A tyrosine on one helix of the target, a PadR N-terminal domain-containing transcription regulator from Streptosporangiaceae, lay at the center of the site covered by a 125-residue nanobody.

Target sequence: MSLLTKPRTLAGITGTRPMRRVLLALLTDATNLSGLILSQLAGISPARVYICLDQLELEGWITGTWQNAPYPRRRFYQLTPAGWSNAYELLGLDRSEARRG

Starting nanobody: EVQLVESGGGLVQPGGSLRLSCAASGFTISSYSLSWVRQAPGKGLEWIGSIDIDGNTYYNPSLKSLVTISRDNSKNTLYLQMNSLRAEDTATYYCAKLPTIEEVLRLENPFLPYWGQGTTVTVSS

Here is the predicted structure of the unmutated complex.
């Protein structure tokens, strides 16, 4: 059994493959990230994206704001400061093993 | 090969200022979002701020008045200016390179964010 197949849990969020892809999309500084846009960017179904977003919002990693537009409105998501820190830690930033040269 | 090398750390007195550098090689810094993060001894990672490919900067609100991120594309170098340093700012400071959305979408071997070895800042009287 590979350690790479067991996702890490941090601050109530488990880093499953779908969750990691949603977090990476959120980290890319893209603005106007709705659940549908995140589905396209992360390559996972909208239903699975909304499950991830609900979990992230419950744990305080993201906030949502409503589009300032006539009905129907979309909700846009962004990382909170804690979400930024936790996302970097959960994704396990791969340290450059410096080739001292 | 992609490398990020942080420098400029050291011992500084409370109230002092320090500018950290992150020299990048193997990629062009203006083509990626880059971040500064830090880790104080015995604590988790703390996000300081980021700069996107358009040059817009974003900061942790708790640090916003103390830090400024900039880059010099001609030197392929990212900077973190820190002012009014306090003992609680003692940490190892890292710069990080994020993958692009296209790299994430390829579904191939990741694509983890890269970060350097870090540079240590000690704020002590």
């Amino acid at each position: 059994m590979s350690l790479l197949t067991k996702p890490r849990t941090l601050a109530g969020i488990t880093g499953t493959r779908p969750m990691r892809r949603v977090l990476l999309a959120l980290l890319t500084d893209a603005t106007n990230l709705s659940g549908l846009i995140l589905s396209q960017l992360a390559g996972i179904s909208p239903a699975r994206v909304y499950i991830c977003l609900d979990q992230l919002e419950l744990e305080g990693w993201i906030t949502g704001t409503w589009q300032n537009a006539p009905y129907p409105r979309r909700r846009f998501y962004q990382l909170t400061p804690a979400g930024w820190s936790n996302a970097y830690e959960l994704l396990g930033l791969d340290r450059s093993e410096a080739r001292r040269g | 090969e992609v490398q990020l090398v942080e420098s400029g750390g050291g011992l500084v007195q409370p109230g002092g200022s320090l500018r950290l550098s992150c020299a990048a090689s193997g990629f062009t810094i203006s083509s990626y979002s880059l971040s500064w993060v830090r880790q104080a001894p015995g604590k988790g990672l703390e996000w300081i701020g980021s700069i996107d490919i358009d040059g817009n900067t974003y900061y942790n609100p708790s640090l916003k008045s103390l830090v400024t991120i900039s880059r010099d594309n001609s030197k392929n170098t990212l900077y973190l200016q820190m002012n009014s340093l306090r003992a609680e700012d003692t940490a190892t400071y890292y710069c990080a390179k994020l993958p692009t959305i296209e790299e994430v979408l390829r579904l191939e071997n990741p694509f983890l964010p890269y970060w350097g070895q870090g540079t240590t800042v000690t704020v002590s009287s």

All structures and binding effects were computed rather than measured. Numbering is sequential along each chain and follows no antibody scheme.

In the starting model, target Tyr88 formed a hydrogen bond with binder Ser35 and was surrounded by binder Val37, Leu45, Trp47 and Leu98. The nanobody's CDR3 loop extended across target Arg21, Leu24, Thr28 and Leu41.

## Mutant 1: D52M

The predicted consequence of D52M for complex formation was a gain. In CDR2, Asp52 had only grazed target Asp29, whereas methionine rested against target Ala30. The backbone of binder Leu107 also gained a hydrogen bond to target Arg21. Removing a negative charge near Asp29 probably helped, and this mutant became the current lead.

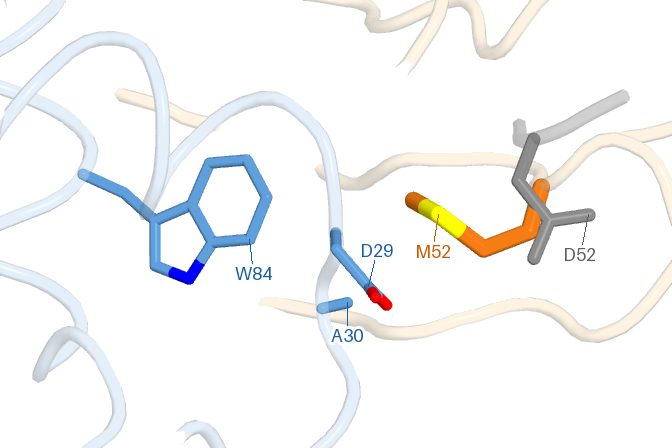
D52M beside target Asp29, Ala30 and Trp84, with the old side chain gray, the new one orange and target residues blue. The close-ups each come from a single predicted structure, whose polar contacts are dashed; only those that persist from model to model count as bonds in the text.

## Mutant 2: S35Y/P113Q

For S35Y/P113Q, predicted affinity fell sharply. Binder Ser35 (CDR1) and Pro113 (CDR3) had both contacted target Tyr88, the serine through a hydrogen bond. The mutant could not be placed reliably on the target, so crowding by the larger side chains remained only a possible explanation.

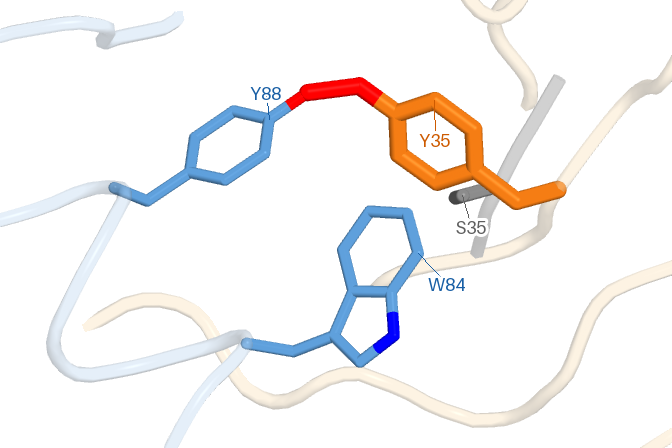
S35Y with target Trp84 and Tyr88.

## Mutant 3: I101L/P110L

When I101L/P110L was modeled, the complex was stabilized. In CDR3, Ile101 had made marginal contact with target Thr28 and Leu41, while the differently branched leucine settled against target Asp29 and Leu41. Binder position 110 stayed at the fringe. Closer packing at 101 was a plausible cause, although neither mutation was tested alone. Both were carried forward.

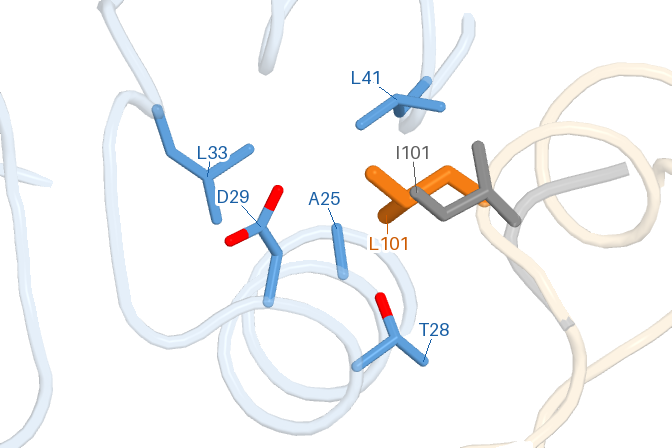
I101L with target Thr28, Asp29 and Leu41.

## Mutant 4: V104Y

V104Y brought a large predicted loss in complex formation. Val104 in CDR3 had lain against target Leu24 and Leu41, with its backbone hydrogen-bonded to target Arg21. Tyrosine touched Arg21 and Leu24, but the binder shifted and lost that bond, along with backbone bonds from its Leu45 and Leu107. The ring was probably too bulky for the space.

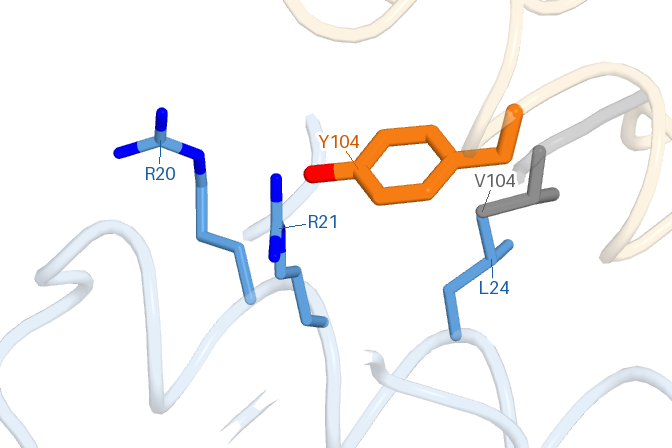
V104Y near target Arg20, Arg21 and Leu24, with the old binder superimposed on the new pose.

## Mutant 5: L98N/F111G

Predicted affinity rose with L98N/F111G. In CDR3, Leu98 had packed against target Leu27 and Thr28, whereas asparagine formed a hydrogen bond with target Tyr88. Glycine at binder position 111 removed a ring that had made little contact. Binder Ile53 gained packing and a backbone hydrogen bond with target Asp29, while binder Leu107 exchanged its bond to target Arg21 for packing. Both mutations entered the current lead, their separate contributions unresolved.

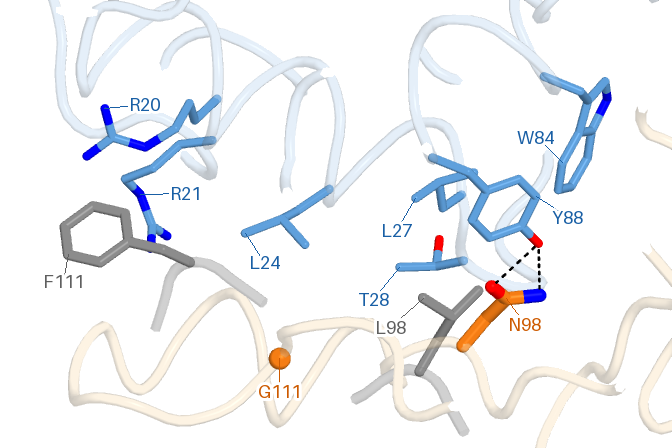
L98N/F111G with target Leu24, Leu27, Thr28 and Tyr88.

## Mutant 6: L34M/M52F

When L34M/M52F was modeled, the stability of the complex was essentially unaffected. Position 34 in CDR1 had no persistent target contact with either side chain. Binder Phe52 kept the contact with target Asp29 and added target Trp84, suggesting room for a ring but little benefit from it. The current lead was retained.

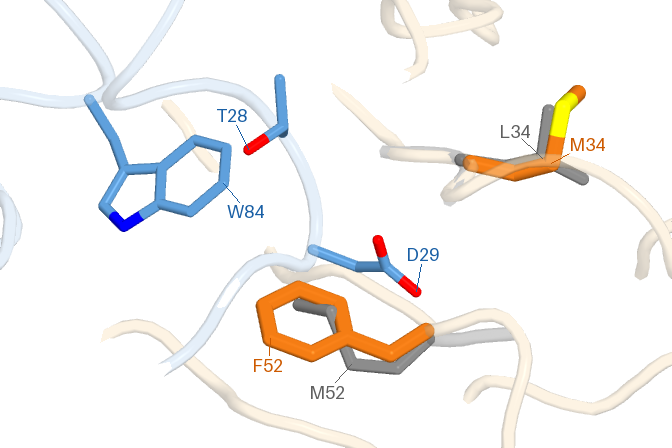
L34M/M52F with target Thr28, Asp29 and Trp84.

## Mutant 7: S33R/G111D

The computed effect of S33R/G111D on complex formation was a loss. Ser33 in CDR1 had rested on target Asp29. Arginine reached further, touching target Trp84 and hydrogen-bonding to the target backbone at Leu26, Leu27 and Thr28, while binder Asp111 remained peripheral. The added contacts did not explain the decline, though stripping water from charged groups may have carried a cost.

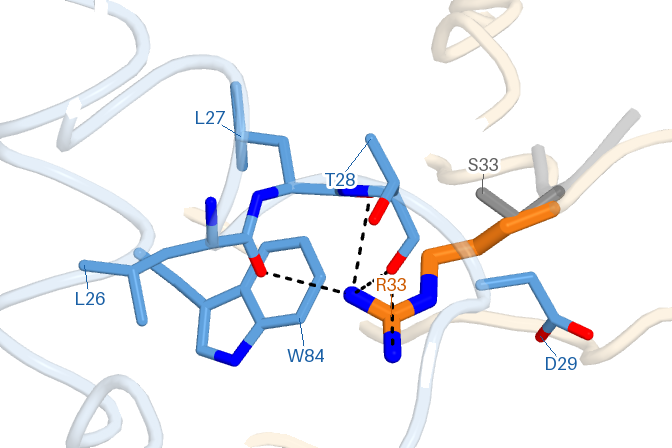
S33R with target Leu26, Leu27, Thr28, Asp29 and Trp84.

## Mutant 8: L101Q/V104S

L101Q/V104S lowered predicted affinity. Binder Gln101 preserved leucine's contacts with target Ala30 and Leu41, but Ser104 lost both the packing against target Leu24 and the backbone bond to target Arg21. Serine may have been too small and polar for this hydrophobic patch.

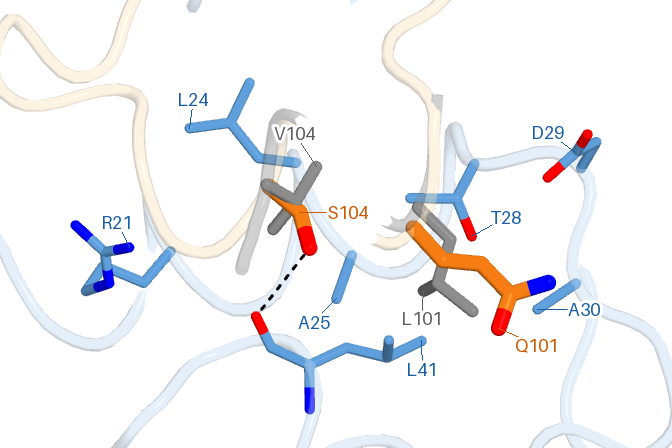
L101Q/V104S with target Arg21, Leu24, Ala30 and Leu41.

## Mutant 9: V104E

When V104E was modeled, the complex was strongly destabilized. Glutamate still touched target Leu24, but the backbone bond to target Arg21 disappeared, as did the bond from binder Ile53 to target Asp29. A carboxylate was probably poorly suited to the leucine surface that valine had covered.

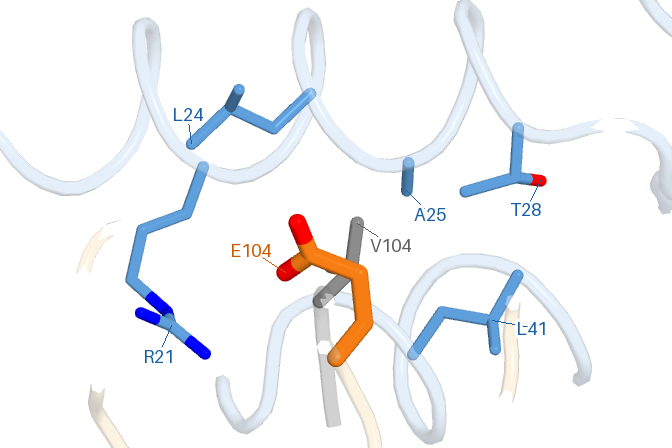
V104E with target Arg21, Leu24 and Leu41.

## Mutant 10: Y114H

Y114H made no appreciable difference to predicted complex formation. Tyr114 in CDR3 had only skimmed target Asp94, Ser96 and Arg99, and histidine made no lasting contact, consistent with a minor role for this side chain. Binder Tyr94 gained a hydrogen bond to target Arg95, but the mutation was not kept.

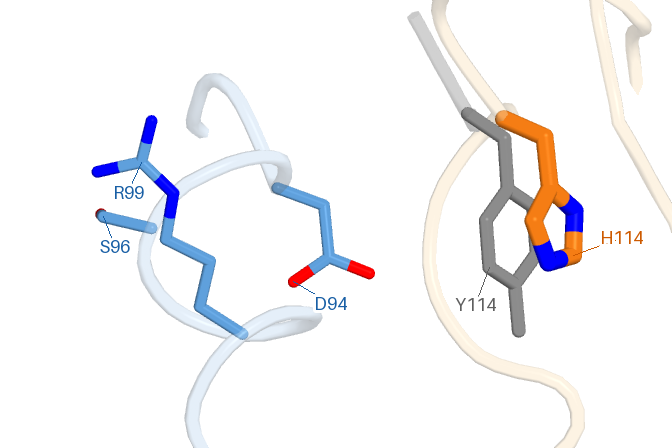
Y114H with target Asp94, Ser96 and Arg99.

## Mutant 11: N98L/V104T

Computed affinity dropped steeply for N98L/V104T. Restoring binder Leu98 replaced the hydrogen bond to target Tyr88 with packing against that residue and target Leu27. Binder Thr104, similar to valine in shape but polar, lost its hold on target Arg21 and Leu24. Either change could have contributed.

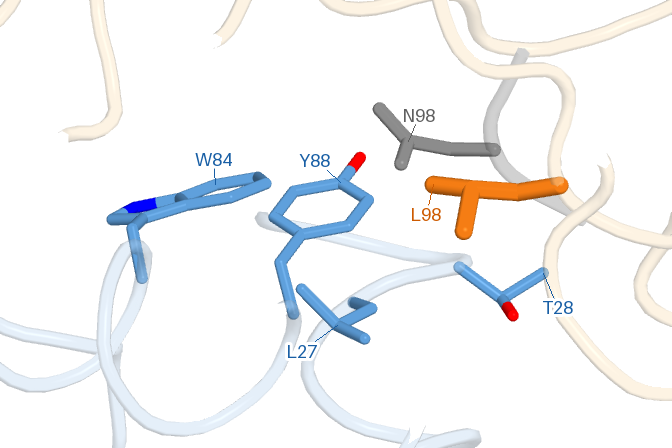
N98L with target Leu27, Thr28, Trp84 and Tyr88.

## Mutant 12: P99A

When P99A was modeled, the complex was greatly destabilized. Proline and alanine alike made only light contact around target Leu27, Thr28 and Asp29, although binder Ile53 lost its backbone bond to Asp29. Direct contacts hardly accounted for so large an effect, and the rigid proline may instead have held CDR3 in shape.

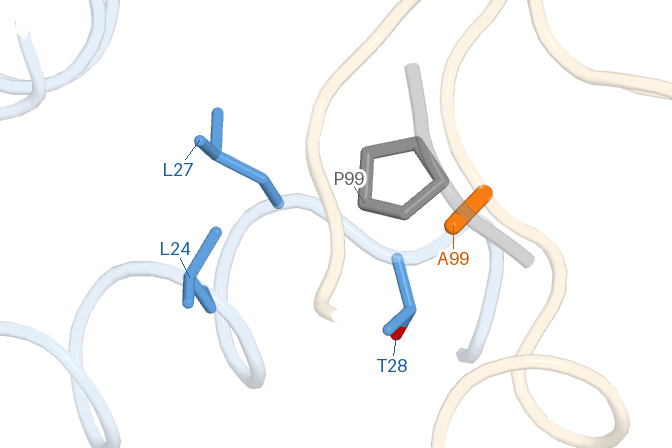
P99A with target Leu24, Leu27 and Thr28.

## Mutant 13: S35L/L101H

S35L/L101H led to a predicted loss in complex formation. Binder Leu35 packed against target Trp84 and Tyr88 but could not supply serine's hydrogen bond, and binder Val37 lost contact with Tyr88. Binder His101 retained the leucine's contacts and added target Thr28. Disruption around Tyr88 seemed the likelier cause, but it was not isolated.

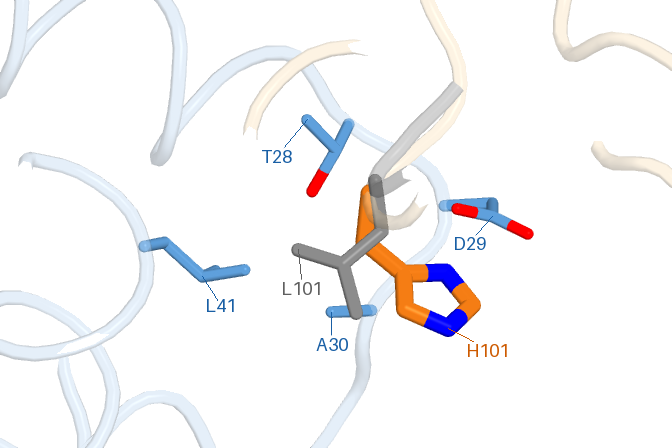
L101H with target Thr28, Asp29, Ala30 and Leu41.

## Mutant 14: S33A

Predicted affinity went down with S33A. Alanine scarcely reached target Asp29, which serine had packed against, and binder Ile53 lost its backbone bond to the same residue. A new bond from binder Asn98 to the backbone of target Leu27 did not compensate. The small hydroxyl side chain may have fitted this polar loop better.

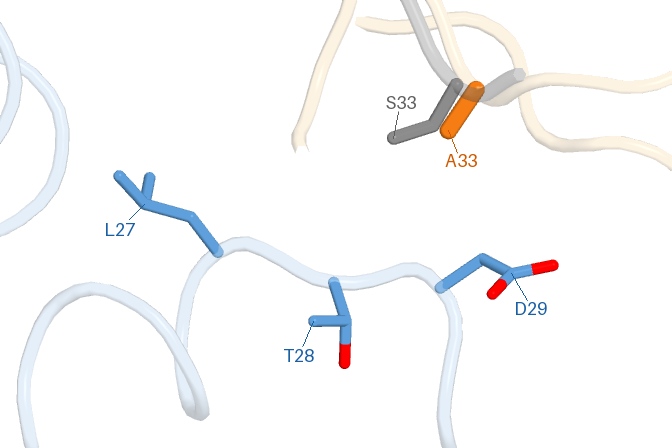
S33A with target Leu27, Thr28 and Asp29.

## Mutant 15: M52R/L112H

When M52R/L112H was modeled, the complex was about as stable as before. Binder Arg52 formed a salt bridge with target Asp29, but neighboring Ile53 lost its contacts there. In CDR3, His112 gave up leucine's packing against target Asp94. Gains and losses may have canceled, and the current lead stood.

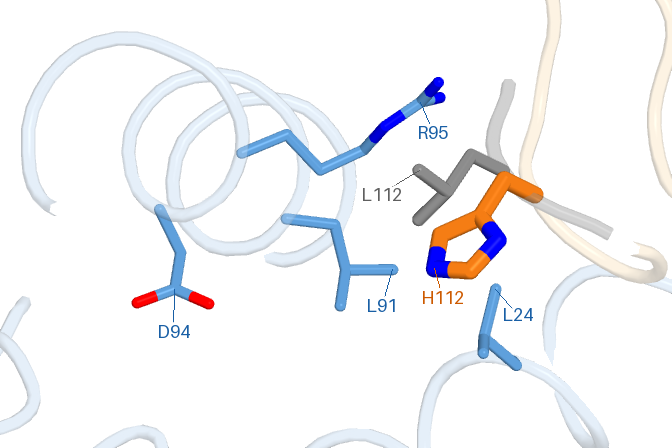
L112H with target Leu24, Leu91, Asp94 and Arg95.

## Mutant 16: P99L/L107G

The predicted consequence of P99L/L107G was a large loss in complex formation. In CDR3, Pro99 had sat close to target Leu24 and Leu27, and Leu107 had leaned on target Arg21. No dependable binding geometry emerged for the mutant. Removing a proline and adding a glycine could each have loosened the loop.

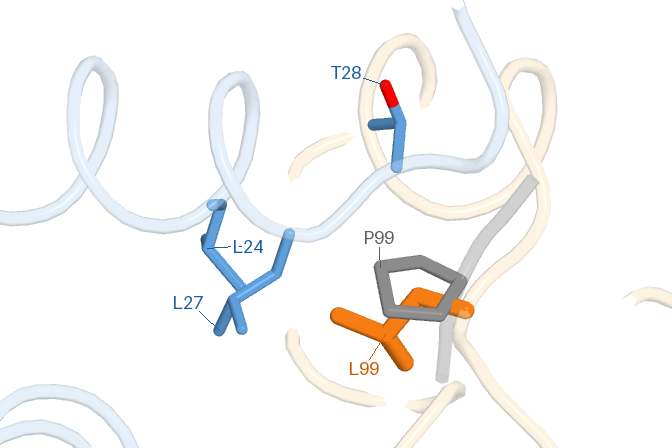
P99L with target Leu24, Leu27 and Thr28.

## Mutant 17: N98F/L112Y

For N98F/L112Y, predicted affinity was far lower. Binder Asn98 had bonded to target Tyr88, and binder Leu112 had contacted target Asp94. Phenylalanine lacks the amide for that bond, and both replacements added bulk, but the mutant's placement was too uncertain to assign new contacts.

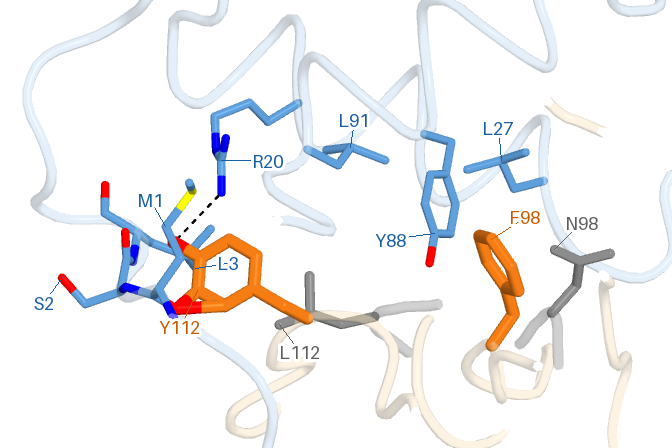
N98F/L112Y with target Arg20, Leu27, Tyr88 and Leu91.

## Mutant 18: S33R/L107I

When S33R/L107I was modeled, the complex was destabilized. Binder Arg33 traded serine's contact with target Asp29 for packing against target Trp84 and bonds to the target backbone at Leu26 and Thr28. Binder Ile107 only brushed target Arg21, and binder Ile53 lost its bond to Asp29. Both mutants carrying Arg33 thus fared worse despite its hydrogen bonds, although neither tested it alone.

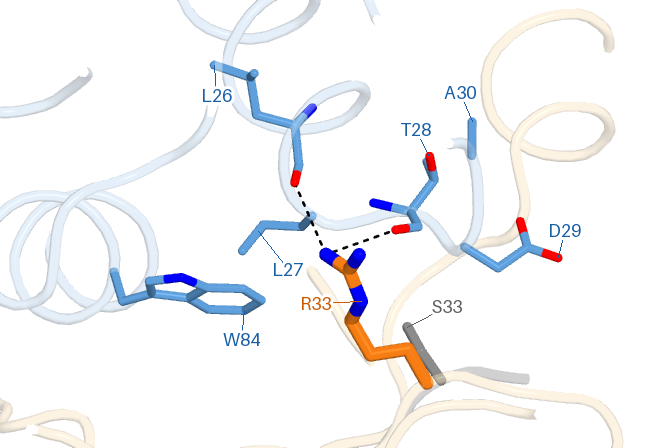
S33R with target Leu26, Thr28, Asp29 and Trp84.

## Mutant 19: I53Y/G111T

I53Y/G111T produced a computed loss in complex formation. In CDR2, Tyr53 lost the packing and backbone bond that isoleucine had made with target Asp29. Binder Thr111 added little contact, and binder Pro113 came away from target Tyr88. Added bulk at either position may have displaced its loop.

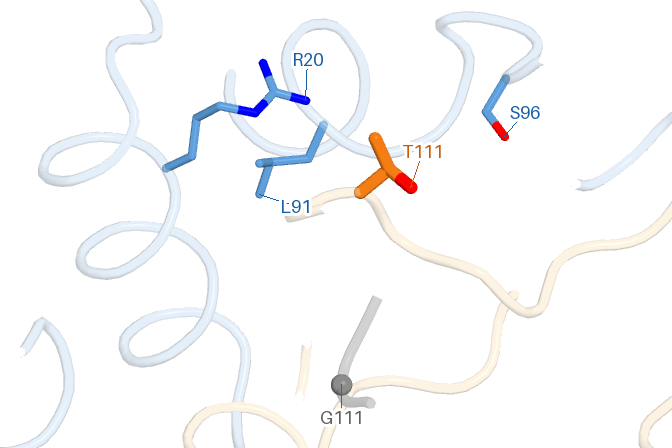
G111T near target Arg20, Leu91 and Ser96, with the old binder superimposed on the new pose.

## Final design and target preferences

The best design was mutant 5, which carried D52M/L98N/I101L/P110L/F111G. It ranked far above the starting nanobody in predicted binding, and its interface was modeled with confidence.

Final sequence: EVQLVESGGGLVQPGGSLRLSCAASGFTISSYSLSWVRQAPGKGLEWIGSIMIDGNTYYNPSLKSLVTISRDNSKNTLYLQMNSLRAEDTATYYCAKNPTLEEVLRLENLGLPYWGQGTTVTVSS

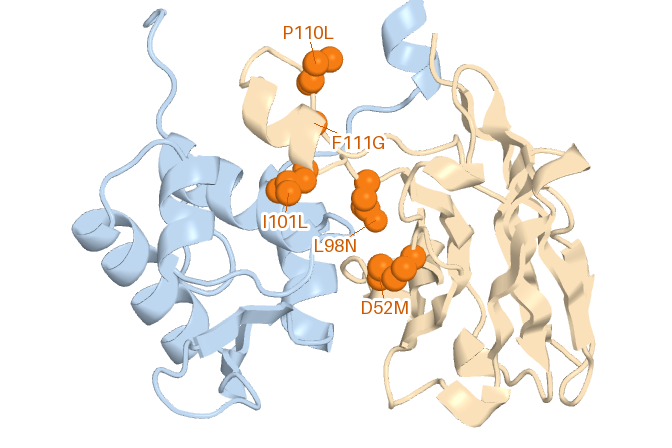
The final complex, with the target pale blue, the binder pale orange and side chains that differ from the start as orange spheres.

The predictions favored enclosing target Tyr88 with compact hydrogen-bonding side chains, binder Ser35 and Asn98, backed by nonpolar Val37, Leu45, Pro113 and Trp115. Binder Trp47 covered target Pro81, Trp84 and Ser85 alongside. Across target Arg21, Leu24 and Leu41, the preferred surface was aliphatic, formed by binder Leu101, Val104, Leu105 and Leu107. Around target Asp29, the models favored binder Ser33 and Ile53 with a non-acidic residue at 52, where mutants carrying methionine, phenylalanine or arginine performed similarly.

The clearest changes to avoid were replacements of binder Val104 or Pro99, where single mutations caused large predicted losses. Paired mutations also argued, less directly, against large hydrophobic residues at binder positions 35 and 98 and against arginine at 33. Overall, the predictions favored small polar groups facing target Tyr88, closely fitting aliphatic groups on the leucine patch, and no negative charge beside target Asp29.